The target is a DUF7480 domain-containing protein from Serratia.

Target sequence: MKKILLLFIPLFISGCPMGDKVNLRPAKATVAGSKICIFVDRNDMEREESLLKVAIWQYGNDNYDYEKSYVNTPVALEPGKCVPGVDEYDFIPGEGYSIIVSTPLHPYEAGFIVWKRGEEVVLESN

Starting nanobody, numbered sequentially along the chain: QVQLAESGGGLVQPGGSLRLSCSASGGLGGALYVGWYRQAPGKQRELVASIYLVVGDKTNYADSVKGRFTISRDNVEKRVYLEMNNLKPEDTAVYYCNAYIGFRNYWGQGTQVTVSS

The predicted pose of the binder on its target:
Amino acid sequence: MKKILLLFIPLFISGCPMGDKVNLRPAKATVAGSKICIFVDRNDMEREESLLKVAIWQYGNDNYDYEKSYVNTPVALEPGKCVPGVDEYDFIPGEGYSIIVSTPLHPYEAGFIVWKRGEEVVLESN
Amino acid sequence: QVQLAESGGGLVQPGGSLRLSCSASGGLGGALYVGWYRQAPGKQRELVASIYLVVGDKTNYADSVKGRFTISRDNVEKRVYLEMNNLKPEDTAVYYCNAYIGFRNYWGQGTQVTVSS
């Protein structure tokens, strides 16, 4: 029973089964000027949207480590541009992170591990 | 390593109520959403209810349970509940908690709900 259930779970998860119900979409991460930049590609957006919240979770922590709301300070989520507020967070080299960018239509998620190679910040994708 | 645990299942008469609880080892930190699925004998697993945990606790329900079931979360206890009211024999199934945390889906082992007179 339990082994059969585990086999079912991986097979059904290959396409993000809960994503359609909450309309989860991908976000991406890059490095710009030694800062981590989170952005959403135009192709992943249905239309122009308002930014509601950015949340940063360091893998293993009991809570989100950083949350910033834009409900009272209207900001557009602009395709391909760095989401404001992420540059306020001090990422720790060697740690993994999940970043949620929320809009009324979609949550967008990026994940990565932060490394330093000398003075250069490098991201390893999940 | 995240492990989900369901509780609150059991045998109940038609029209009765049950409350299922889902918890995670290490809490639900970083969870994007939590869902309840069910699987009856001879049927495929189906979504019953889900809750989006990042902004405004948005909820979704299967049509067959709307108005009878309520999903909610307790931010203090880091638990997600499924309140099941006016239970019917067709609600008989194994109920599974599912959580999406850090690009991974986690599943509990299931709790049996049996609605029979």

Every structure and outcome here comes from a prediction, not from an experiment.

The first design applies G30F and Y52L to the starting nanobody, the initial baseline, and is predicted to impair binding severely. In the baseline, the backbone of G30 in CDR1 hydrogen-bonds to target Y64, while Y52 in CDR2 rests against target V22 and P107. The variant has no reliable pose, so neither edit can be singled out.

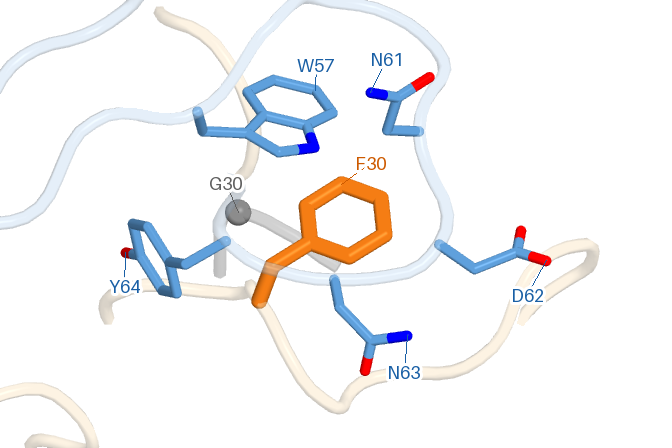
G30F overlaid on the baseline pose near target W57, D62 and Y64, with the old residue gray, the new one orange and the target's residues blue. Here and below, any dashes link polar atoms that lie close in one sampled model; the discussion ignores those that don't recur across predictions.

Relative to the baseline, G30F with K58R makes the modelled interaction much weaker. K58, in CDR2, has no stable target contact to lose, which casts suspicion on the phenyl ring at position 30. Without a trustworthy pose, that remains an inference.

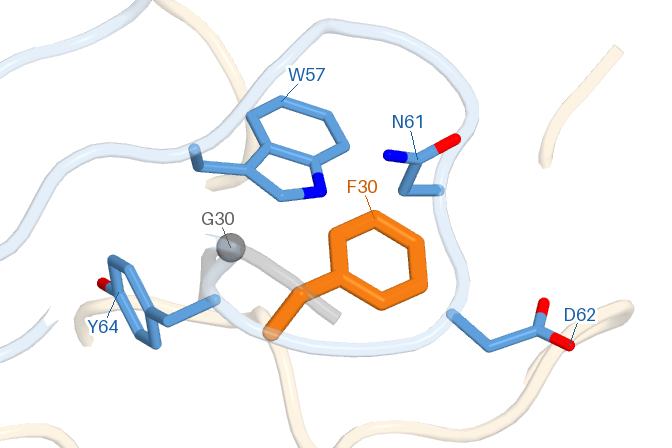
G30F superimposed on the baseline pose beside target W57, N61, D62 and Y64.

The L32I, G102F and N105D edits sharply compromise predicted affinity. L32 in CDR1 sits against a nonpolar patch of target L24, I100 and P107, whereas G102 and N105 in CDR3 only graze the target. Altered branching at 32 or bulk at 102 could spoil the fit, but the variant cannot be placed with confidence.

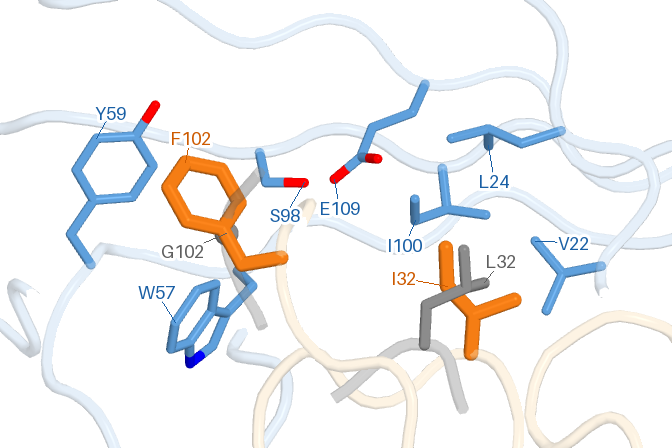
L32I and G102F among target L24, W57, I100 and E109.

G30N with F103V is expected to impair binding greatly. The baseline's F103, in CDR3, lies across target E109, A110 and G111. Valine would probably cover less of this strand than a flat ring does, though the new pose is uncertain and G30N may also contribute.

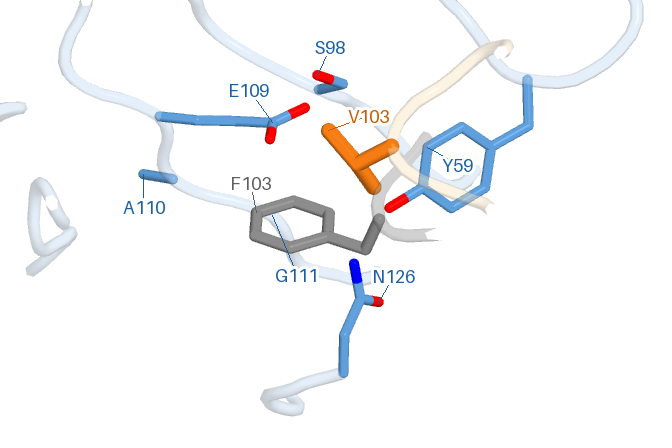
F103V laid onto the baseline pose by target E109, A110 and G111.

Combining G26S, Y33L and Y100T makes the computed interaction far weaker. Two rings disappear: Y33 in CDR1 contacts target M18 and V22, and Y100 in CDR3 leans on target L24 and hydrogen-bonds to E109. Threonine keeps a hydroxyl but probably lacks the reach. No dependable pose is available to check this.

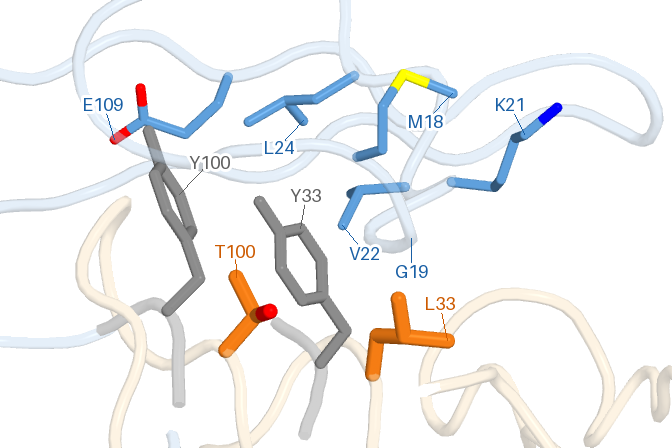
Y33L and Y100T with target M18, V22, L24 and E109.

The G26T, Y33F and G102N edits cut predicted affinity steeply. Y33F removes only a hydroxyl, while the other edits replace glycines at the fringe, G26 near target D62 and G102 near target W57 and E109. The variant has no settled pose, and the old contacts do not explain so large a loss.

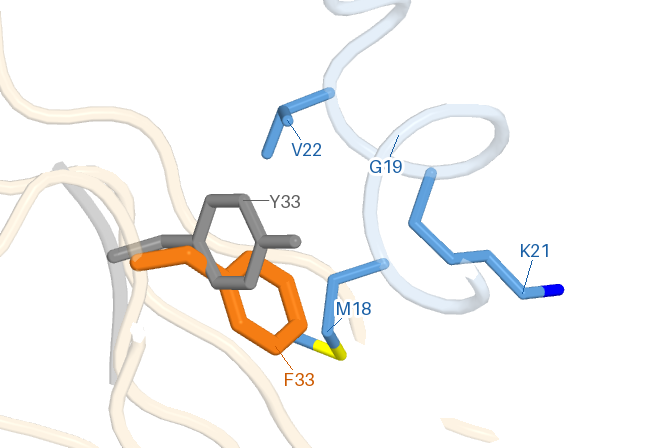
Y33F overlaid on the baseline pose near target M18, K21 and V22.

V54L, I101A and N105D together are predicted to improve binding greatly. In CDR2, V54 touches target Y64 and makes a backbone hydrogen bond to K53. Leucine gives up that bond but reaches target I100 and S102 as well as Y64, plausibly burying more nonpolar surface. In CDR3, the smaller A101 still meets target W57, and D105 brings a negative charge near target K21.

CDR1 contacts change too: L28 gains target W57 and G29 forms a backbone hydrogen bond with target N61, while G30 loses its bond to target Y64 and L32 leaves target L24. The three edits share the credit and enter the baseline.

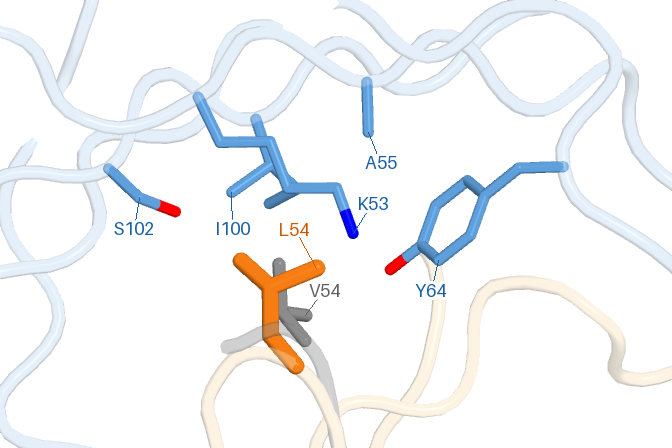
V54L among target K53, A55, Y64, I100 and S102.

Relative to this new baseline, G27D with Y100W makes the predicted interaction much weaker. Tryptophan lacks the hydroxyl that Y100 can offer target E109, and aspartate at CDR1 position 27 would sit near the like-charged target D62. Either could matter, but the variant's placement is unresolved.

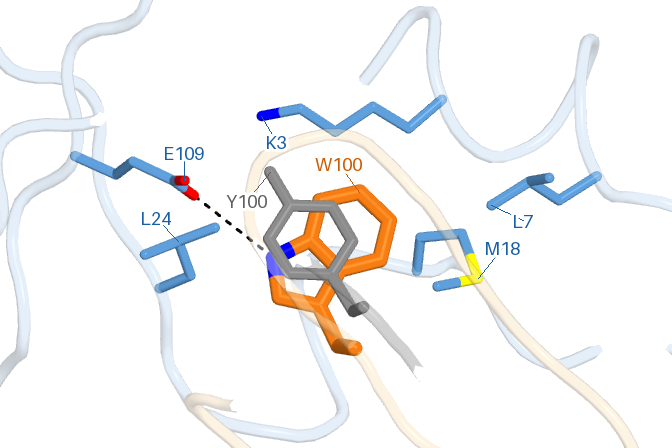
Y100W with target M18, L24 and E109.

The G27D and A101F edits heavily compromise computed affinity. A101 sits against target W57, where a phenyl ring may not fit. This design also lacks a credible pose, and it shares G27D with the previous one, so the aspartate could account for both losses.

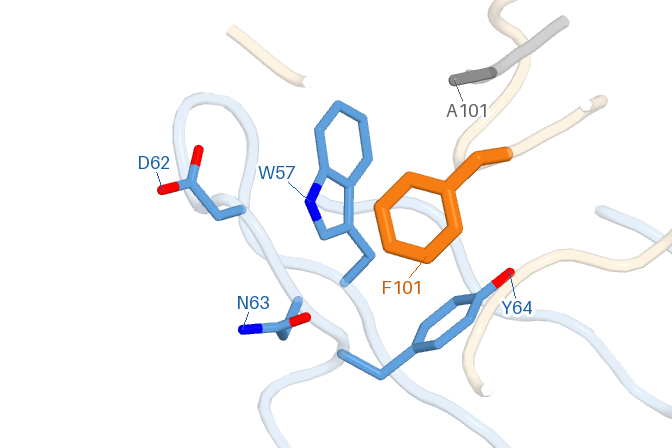
A101F near target W57, D62, N63 and Y64.

G29A with G30D is expected to impair binding severely. The pose moves, position 29 loses its backbone bond to target N61, and framework K78 lets go of target D62. D30 contacts target N63 and Y64 but lands close to E67, where repulsion between carboxylates is a plausible cost.

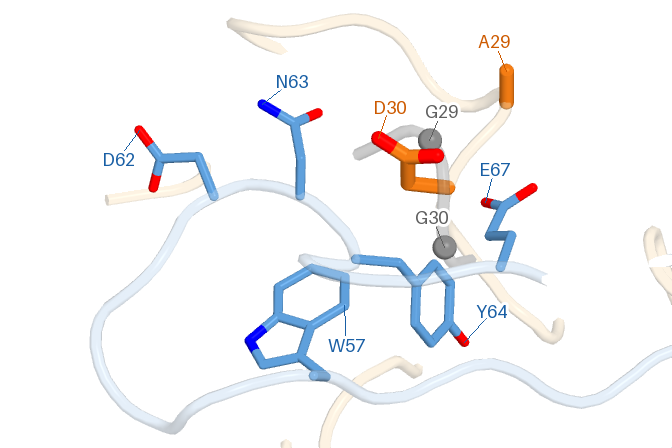
G29A and G30D near target N63, Y64 and E67, with the old binder laid onto the new pose.

G27P with Y33Q leaves the modelled interaction about as strong as the baseline's. Proline turns glancing contacts with target G60, N61 and D62 into firmer ones, and Q33 keeps tyrosine's contacts with target K21 and V22, suggesting that a ring is dispensable here. Gains elsewhere may be offset by losses such as binder L28 leaving target W57. Neither edit is kept.

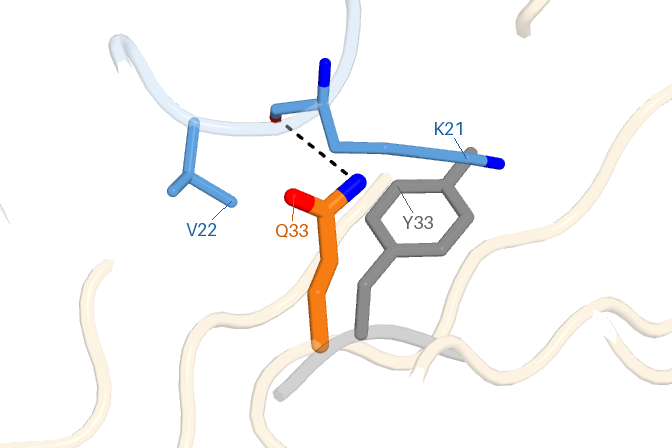
Y33Q beside target K21 and V22.

The G29P and Y33R edits strongly reduce predicted affinity. P29 touches target W57, D62, N63 and Y64, and R33 hydrogen-bonds to the backbone of target D20. However, the backbone bond to target N61 goes, as do position 33's contacts with target K21 and V22. Proline has no amide hydrogen and restricts the backbone, which may suit this loop poorly.

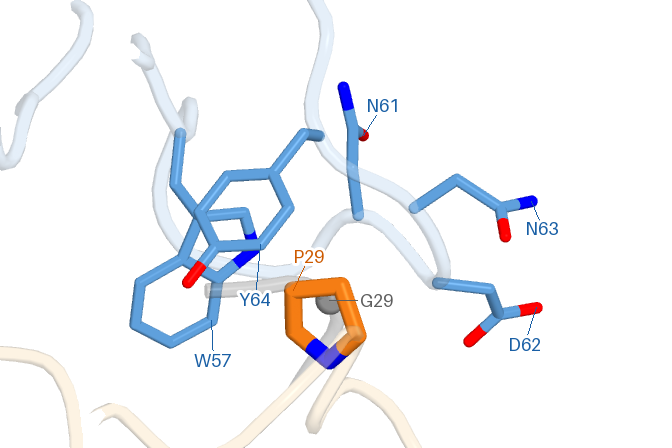
G29P among target W57, N61, D62, N63 and Y64.

G29A with D105G is predicted to impair binding greatly. G29 bonds to the backbone of target N61, and D105 lies at the edge of target K21. No reliable pose emerges for the variant. Each design that replaces G29 fares badly, hinting that the loop needs glycine's flexibility, although the edit never comes alone.

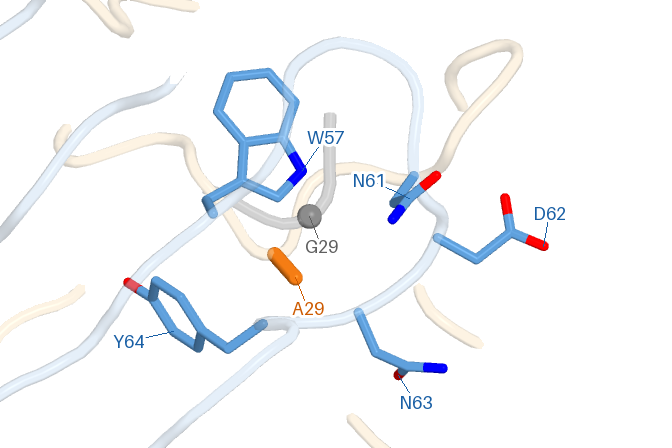
G29A near target W57, N61 and Y64.

Together, G30N, G56V and D105N make the computed interaction far weaker. N30 settles against target W57 and Y64, but the pose shifts, separating L28 from target W57 and breaking G29's bond to target N61. The uncharged N105 contacts target M18 instead of K21, and V56 in CDR2 finds no steady partner. The shift or the lost charge may be responsible.

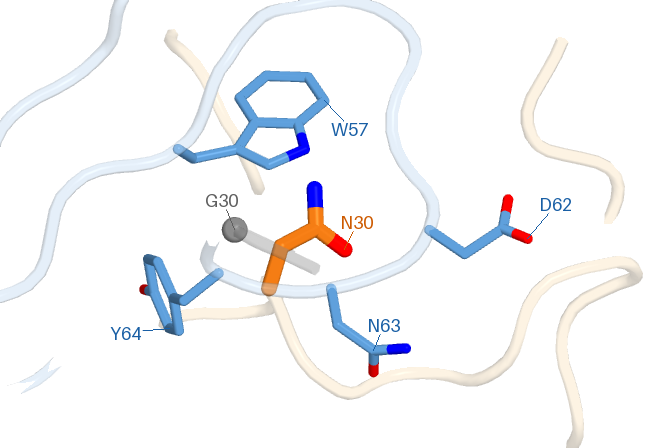
G30N beside target W57, D62, N63 and Y64.

The G30F and Y52L edits, applied to the current baseline, boost predicted affinity. Where glycine only brushed the surface, F30 lies against target W57 and D62 and forms a backbone hydrogen bond with D62, perhaps replacing the lost grip of binder L28 and G29. L52 retains target V22 and P107, L54 adds target K53 and A55, and K58 bonds to the backbone of target P104.

Both edits join the baseline. The same pair fares very badly in the starting nanobody, so its effect depends on one or more of V54L, I101A and N105D. Positions 30 and 101 both contact target W57, so the smaller A101 may leave room for the ring.

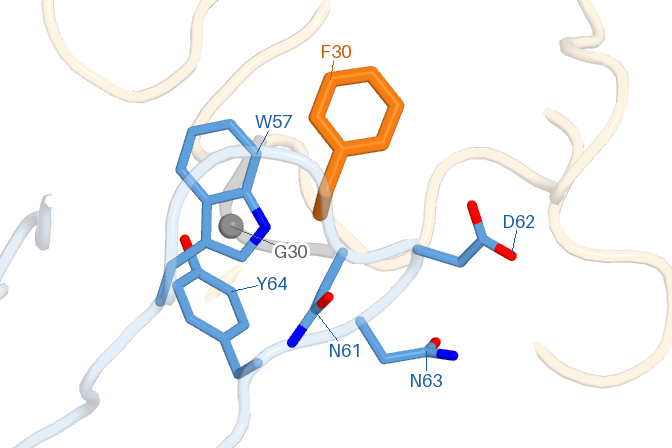
G30F among target W57, N61, D62, N63 and Y64.

G26L with S50T is expected to make little difference to binding. L26 in CDR1 gains contact with target D62, a charged partner that probably offers leucine little. T50 in CDR2 only skims target V22, as serine does. The baseline stays unchanged.

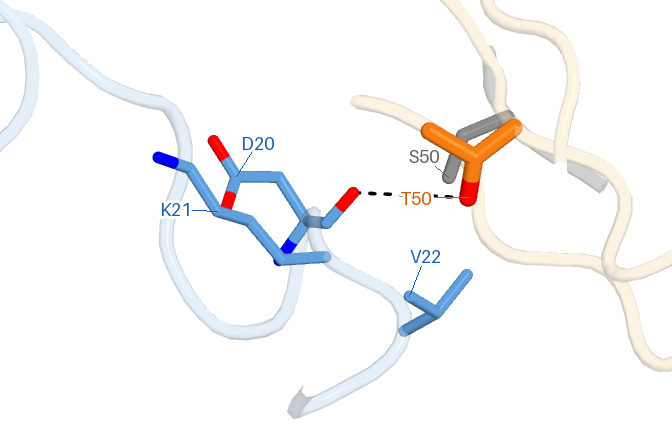
S50T near target D20, K21 and V22.

Relative to the baseline, G35D with V55I makes the predicted interaction stronger. Position 35 in CDR1 goes from no stable contact to a salt bridge with target K21. In CDR2, I55 keeps valine's contact with target S102 and, with its extra carbon, reaches P107, against which binder L32 now also rests. Charge pairing and fuller packing may both help, and both edits are kept.

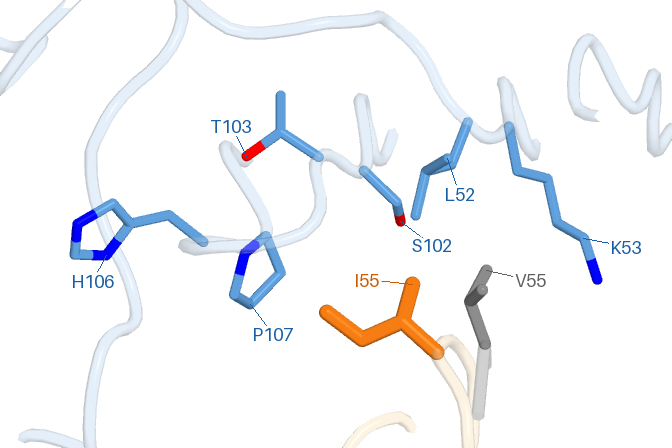
V55I beside target S102, T103, H106 and P107.

This last design is the best overall and is predicted to bind far better than the start, with a confidently modelled interface. It carries G30F, G35D, Y52L, V54L, V55I, I101A and N105D.

Final sequence: QVQLAESGGGLVQPGGSLRLSCSASGGLGFALYVDWYRQAPGKQRELVASILLLIGDKTNYADSVKGRFTISRDNVEKRVYLEMNNLKPEDTAVYYCNAYAGFRDYWGQGTQVTVSS

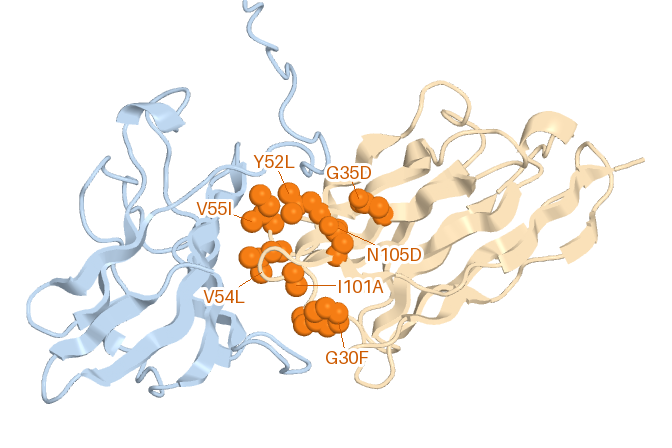
The whole final complex, with the target pale blue, the binder pale orange and the side chains that differ from the start as orange spheres.

The predictions favor aliphatic side chains over the target's strands: binder L32, L52 and I55 gather around target P107, and L54 spans target K53, A55, Y64 and I100. At target W57, they favor an aromatic F30 together with a small A101. Target K21 takes acidic and polar partners, forming salt bridges with binder D35 and D105 and a hydrogen bond with N98, while binder Y33 and Y100 lie against it. Around target E109, the favored arrangement keeps the rings of binder Y100 and F103, with hydrogen bonds from Y100 and the G102 backbone.

The predictions argue against replacing binder G29, Y100 or F103, adding a ring at 101, or placing acids at 27 or 30, near target D62 and E67. These cautions are inferences from combined edits, and context matters: phenylalanine at 30 is favored only in designs that already carry L54, A101 and D105.